Side-chain swaps in a nanobody against an HPF/RaiA family protein

The target is the HPF/RaiA family ribosome-associated protein from a Bacteroidales bacterium.

Target sequence: MEIKVQSIKFDADQKLLDFIDKKVGRIDKYYEDIVRTEVNLSLLADPQNKNVKIIVYIPGTEIIVEKNADTFEEAIVDCVGVLKGALVSAKEKRFK

Starting nanobody, numbered sequentially along the chain: QVQLVESGGGLVQAGGSLRLSCAASGRTFELRIMGWFRQAQGKEREFVATIVFESGGTYYTNSVKGRFTISRDDATNTVYLQMNSLKPEDTAIYYCAADEFAIPGLLGLALFFDYWGQGTQVTVSS

All structures and binding outcomes here are model predictions, so experiments might show something different.

Would the F101Y/G105H variant be preferred over the starting nanobody for engaging the target? No, the start is predicted to bind better and remains the parent sequence. In the binder's CDR3 loop, Tyr101 keeps phenylalanine's contacts with target Phe19 and Lys22 but loses Asp18. His105 gains a hydrogen bond to target Thr71, while target Arg26 trades its bond to the binder's Leu111 backbone for one to Tyr115. The gains apparently do not cover the losses.

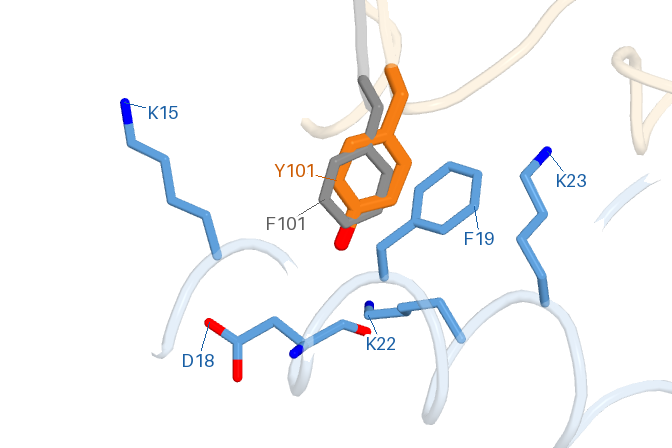
F101Y, with the old side chain gray, the new one orange and target residues, including Asp18, Phe19 and Lys22, blue. Each close-up shows one of several predicted models, with close polar atoms joined by dashes; only those that persist from model to model count as bonds in the text.

Would G105D/F112S outcompete the parent sequence for the target? No, it is predicted to lose badly, with no reliable pose. Serine removes the CDR3 ring that lies against target Phe19 and Lys23, and Asp105 puts an acid near target Glu74. Either could be costly.

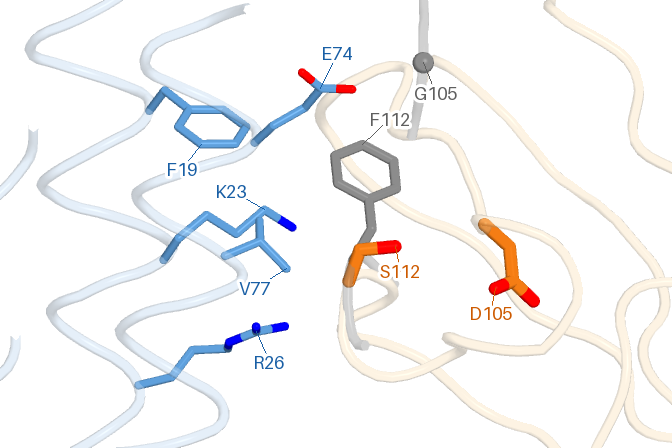
G105D/F112S overlaid on the parent pose, near target Phe19, Lys23 and Glu74.

Does F101V/L106F bind more tightly or more loosely than the parent sequence? Far more loosely, says the prediction, which cannot place it with confidence. Valine may be too short to cover target Asp18, Phe19 and Lys22, and phenylalanine may fit poorly where the binder's Leu106 meets target Glu73 and Glu74.

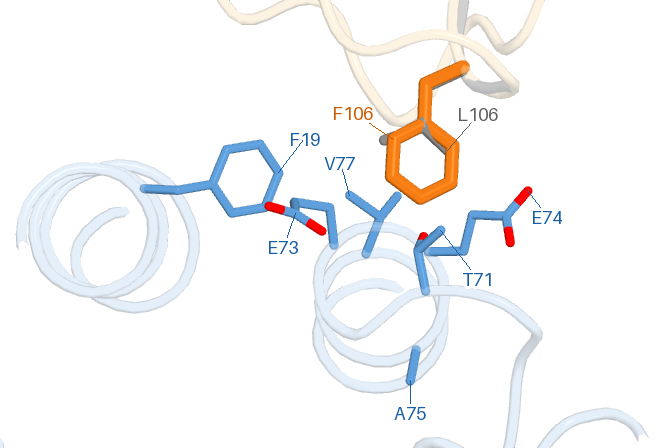
L106F overlaid on the parent pose, near target Glu73, Glu74 and Val77.

Would I103V/F113Y be favored over the parent sequence? Yes, it is predicted to bind better, and both CDR3 swaps are carried forward. The smaller Val103 rests on target Phe19 and Glu73 as isoleucine does, and Tyr113, like phenylalanine, only grazes target Arg26. These contacts do not explain the gain.

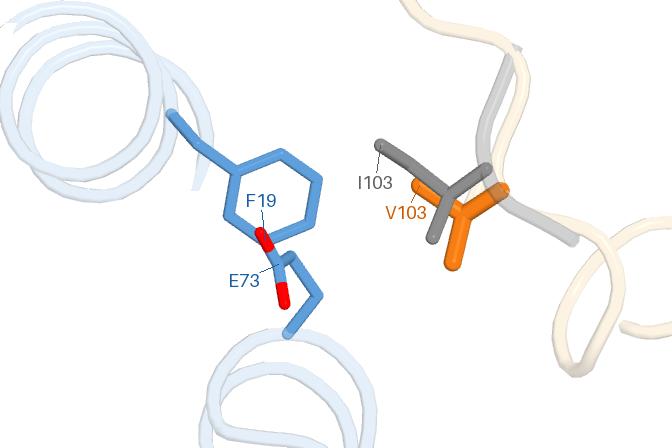
I103V beside target Phe19 and Glu73.

Would L111K/F112V outcompete the new parent sequence? No, it is expected to lose. In CDR3, Lys111 forms a salt bridge with target Asp78 but gives up the backbone hydrogen bond to Arg26. Val112 keeps its backbone bond to target Lys23 but packs against Val77 instead of Phe19 and Lys23, and the pose shifts. A new charge pair seems not to make up for the disturbed fit.

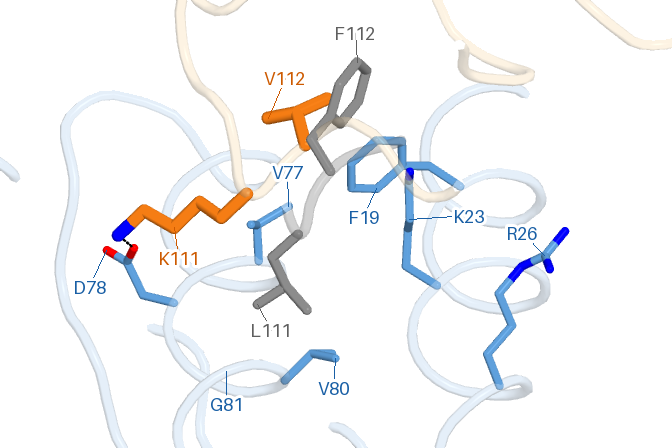
L111K/F112V among target Phe19, Lys23, Arg26, Val77 and Asp78.

Does F101Q/D114Y hold the target more tightly or more loosely than the parent sequence? Much more loosely in the model, and no dependable pose emerges. Polar glutamine replaces the ring against target Phe19, while tyrosine cannot make the salt bridges from CDR3's Asp114 to target Lys23 and Arg26. Both losses may contribute.

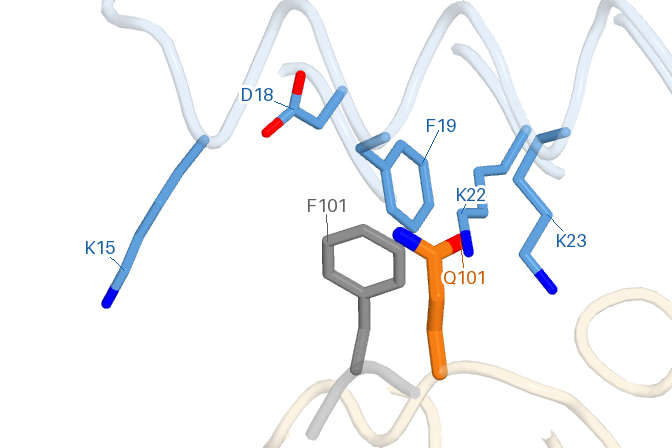
F101Q beside target Asp18, Phe19 and Lys22.

Would F101I/F112Y be preferred over the parent sequence? No, the parent is predicted to bind far better, and the variant's placement is uncertain. Both original phenylalanines touch target Phe19. A branched side chain and an added hydroxyl look like mild changes, so this patch may be sensitive to exact shape.

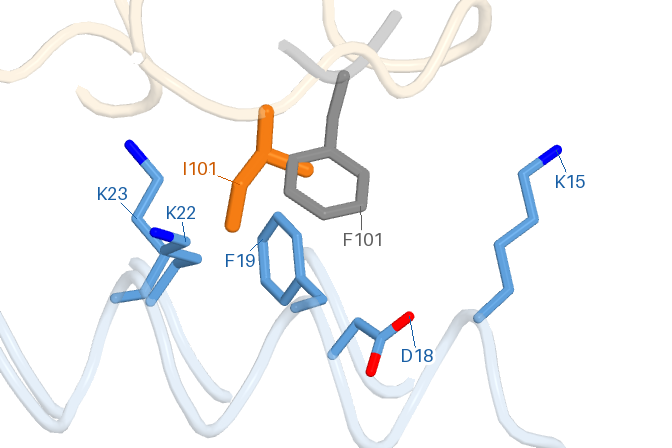
F101I beside target Asp18, Phe19 and Lys22.

Would F29S/L109T beat the parent sequence to the target? Yes, it is predicted to win, and both swaps join the parent sequence. Binder position 29, in CDR1, has no lasting target contact either way, and position 109, in CDR3, still just brushes target Val77. The binder's Leu111 gains packing against target Val80, so these smaller, polar residues may act indirectly, perhaps by letting the loop settle differently.

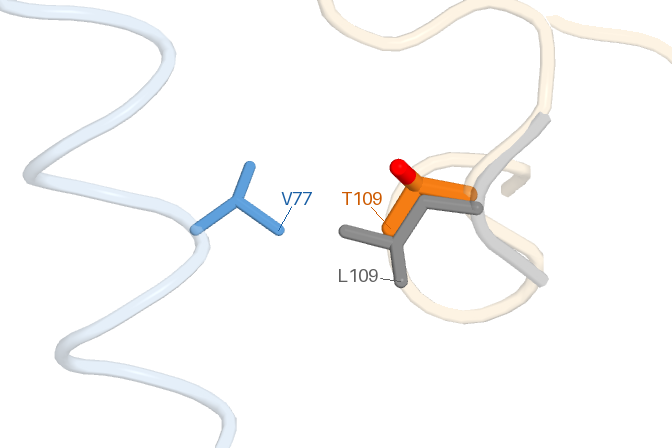
L109T beside target Val77.

Does L106V/L111Q bind more tightly or more loosely than this updated parent sequence? Far more loosely, by prediction. Val106 keeps target Glu74 but loses Glu73 and Val77. Gln111 touches target Gly81 instead of Val77 and Val80, and the backbones at binder positions 111 and 113 both let go of target Arg26. Shorter or more polar side chains probably cover the target's valines less well.

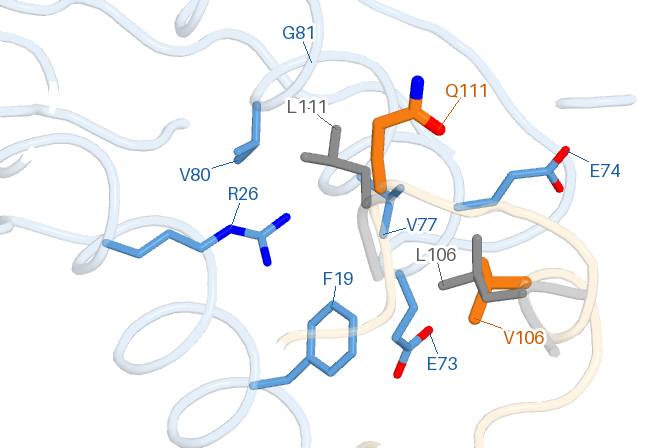
L106V/L111Q among target Glu73, Glu74, Val77, Val80 and Gly81.

Would E100R/V103I be favored over the parent sequence? No, the parent's computed binding is much better, and the variant finds no convincing pose. Arginine replaces the CDR3 glutamate that pairs with target Lys22, plausibly turning attraction into repulsion. Ile103 restores the starting residue beside target Phe19 and Glu73, though neither swap is tested alone.

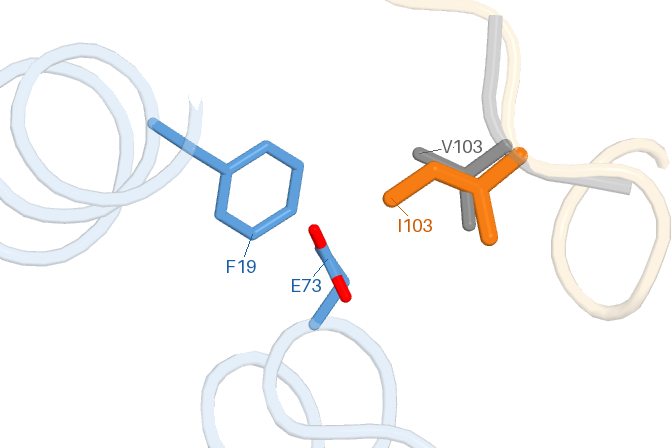
V103I overlaid on the parent pose, beside target Phe19 and Glu73.

Would D99K/L111R outcompete the parent sequence? No, it is expected to lose heavily, and the model cannot settle on a pose. CDR3's Asp99 forms a salt bridge with target Lys23, and Leu111 sits by target Arg26, Val77 and Val80. Positive charges at these positions may be repelled by their basic neighbors.

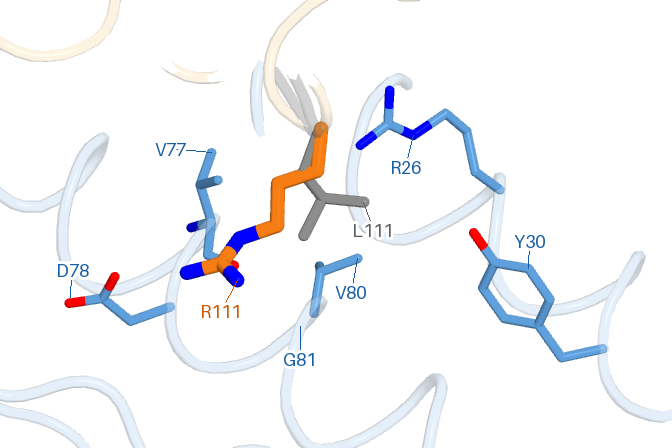
L111R overlaid on the parent pose, near target Arg26, Val77 and Val80.

Is F112M/Y113A a tighter or looser binder than the parent sequence? A far looser one in the prediction, with no trustworthy pose. Flexible methionine may not match a flat ring against target Phe19 and Lys23. The parent's Tyr113 bonds to target Arg26 through its backbone, which alanine also has, so any cost there might come through loop shape.

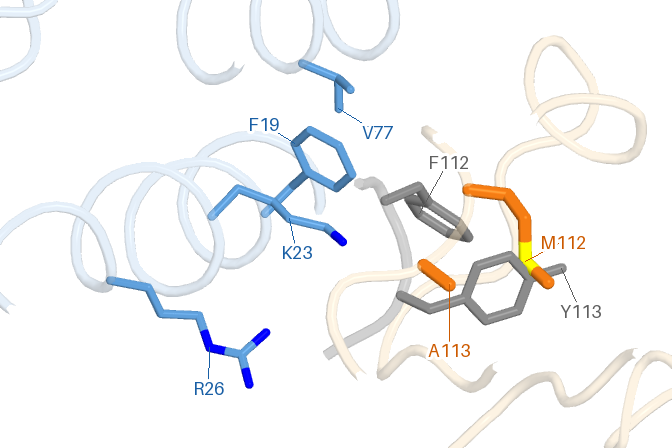
F112M/Y113A near target Phe19, Lys23 and Arg26.

Would D99S/F101E be preferred over the parent sequence? No, the parent is predicted to bind far better, and the variant cannot be placed reliably. Serine lacks the charge that pairs with target Lys23, while glutamate replaces a packing ring with an acid near target Asp18. Even close to lysines, negative charge seems to need the right position.

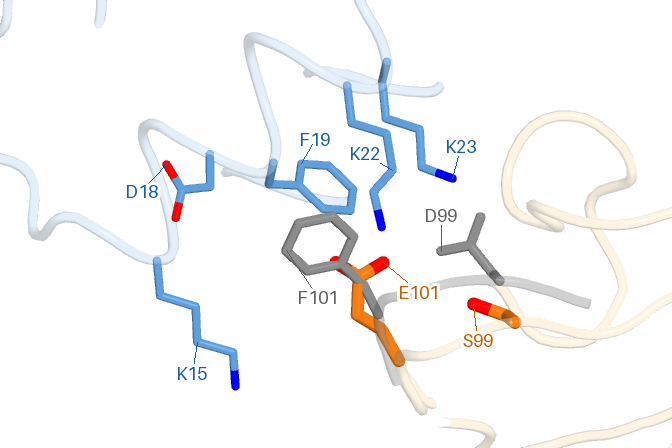
D99S/F101E near target Asp18, Phe19, Lys22 and Lys23.

Would F101Y/D114S win the target from the parent sequence? No, it is expected to lose. Tyr101 keeps target Phe19 but loses Asp18 and Lys22. Ser114 offers a hydrogen bond to target Lys23 in place of salt bridges to Lys23 and Arg26, probably a poor exchange on so basic a surface.

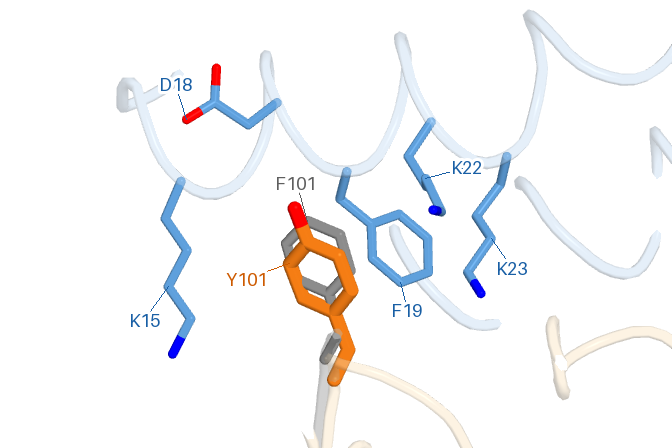
F101Y beside target Asp18, Phe19 and Lys22.

Does E30D/L111A bind more tightly or more loosely than the parent sequence? More loosely, as modelled. Neither acid at CDR1 position 30 holds a steady contact. Ala111 scarcely reaches target Val77 and loses Val80, and the backbone bonds from binder positions 111 and 113 to target Arg26 disappear. Leucine's reach may help hold this stretch in place.

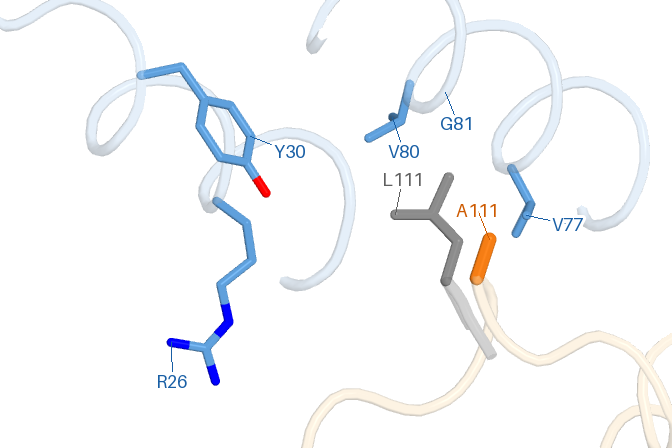
L111A near target Arg26, Val77 and Val80.

Would L111F/D114V be favored over the parent sequence? No, the parent is computed to bind better. Phe111 keeps target Val80 and reaches Gly81 and Lys84, but loses Val77 and the backbone bond to Arg26. Val114 leans on target Arg26 without aspartate's salt bridges. The new packing apparently does not replace what is lost.

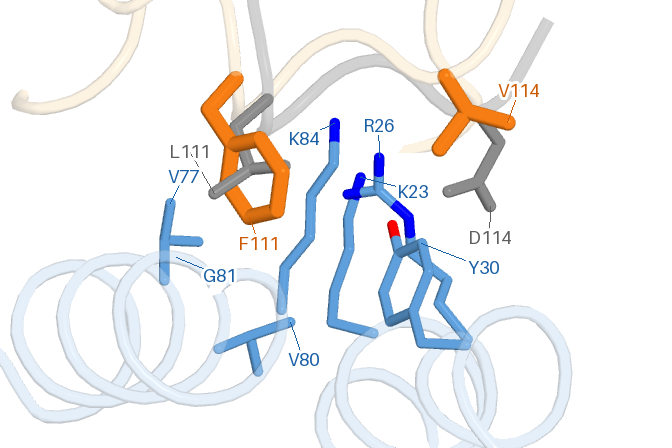
L111F/D114V among target Lys23, Arg26, Val80, Gly81 and Lys84.

Would L111Y/Y115R outcompete the parent sequence? No, it is predicted to lose. Tyr111 keeps target Val77 and the backbone bond to Arg26, but trades Val80 for Gly81. At the end of CDR3, Arg115 loses tyrosine's hydrogen bond to target Lys22 and finds no stable partner, perhaps because like charges repel.

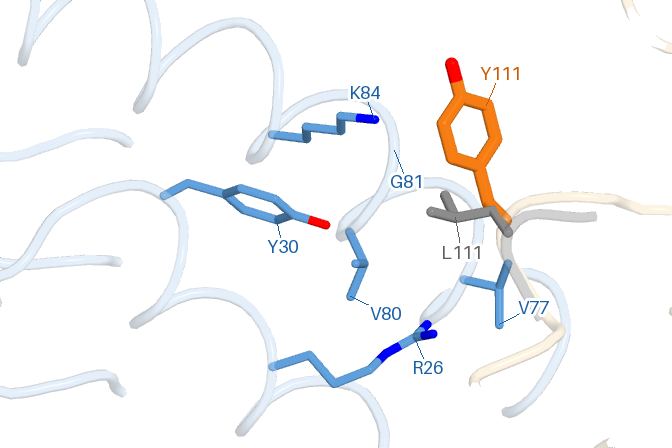
L111Y near target Arg26, Val77, Val80 and Gly81.

The best design overall carries F29S/I103V/L109T/F113Y. It is predicted to bind far better than the start, with moderate confidence in its modelled interface.

Final sequence: QVQLVESGGGLVQAGGSLRLSCAASGRTSELRIMGWFRQAQGKEREFVATIVFESGGTYYTNSVKGRFTISRDDATNTVYLQMNSLKPEDTAIYYCAADEFAVPGLLGTALFYDYWGQGTQVTVSS

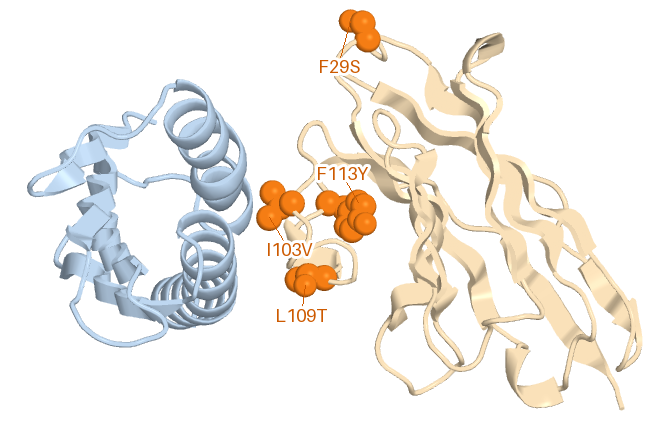
The final complex, with the target pale blue, the binder pale orange and the F29S/I103V/L109T/F113Y side chains as orange spheres.

The predictions favor a CDR3 that brings both acids and hydrophobic side chains to the target's helices. Binder Asp99 pairs with target Lys23, Glu100 with target Lys22, and Asp114 with target Lys23 and Arg26. Phenylalanines at 101 and 112, along with a compact Val103, gather around target Phe19. Leucines at 106 and 111 together cover target Glu73, Glu74, Val77 and Val80. The binder's backbone at 111 to 113 hydrogen-bonds to target Lys23 and Arg26, and its Tyr115 to target Lys22.

Because the swaps come in pairs, preferences at single positions remain inferences. Still, the predictions argue against removing the CDR3 acids, adding positive charge to that loop, replacing Phe101 or Phe112 even with tyrosine, or changing the size or polarity of Leu106 and Leu111. They favor keeping that core and making modest changes around it, with Val103 alongside Tyr113, and small polar residues at binder positions 29 and 109.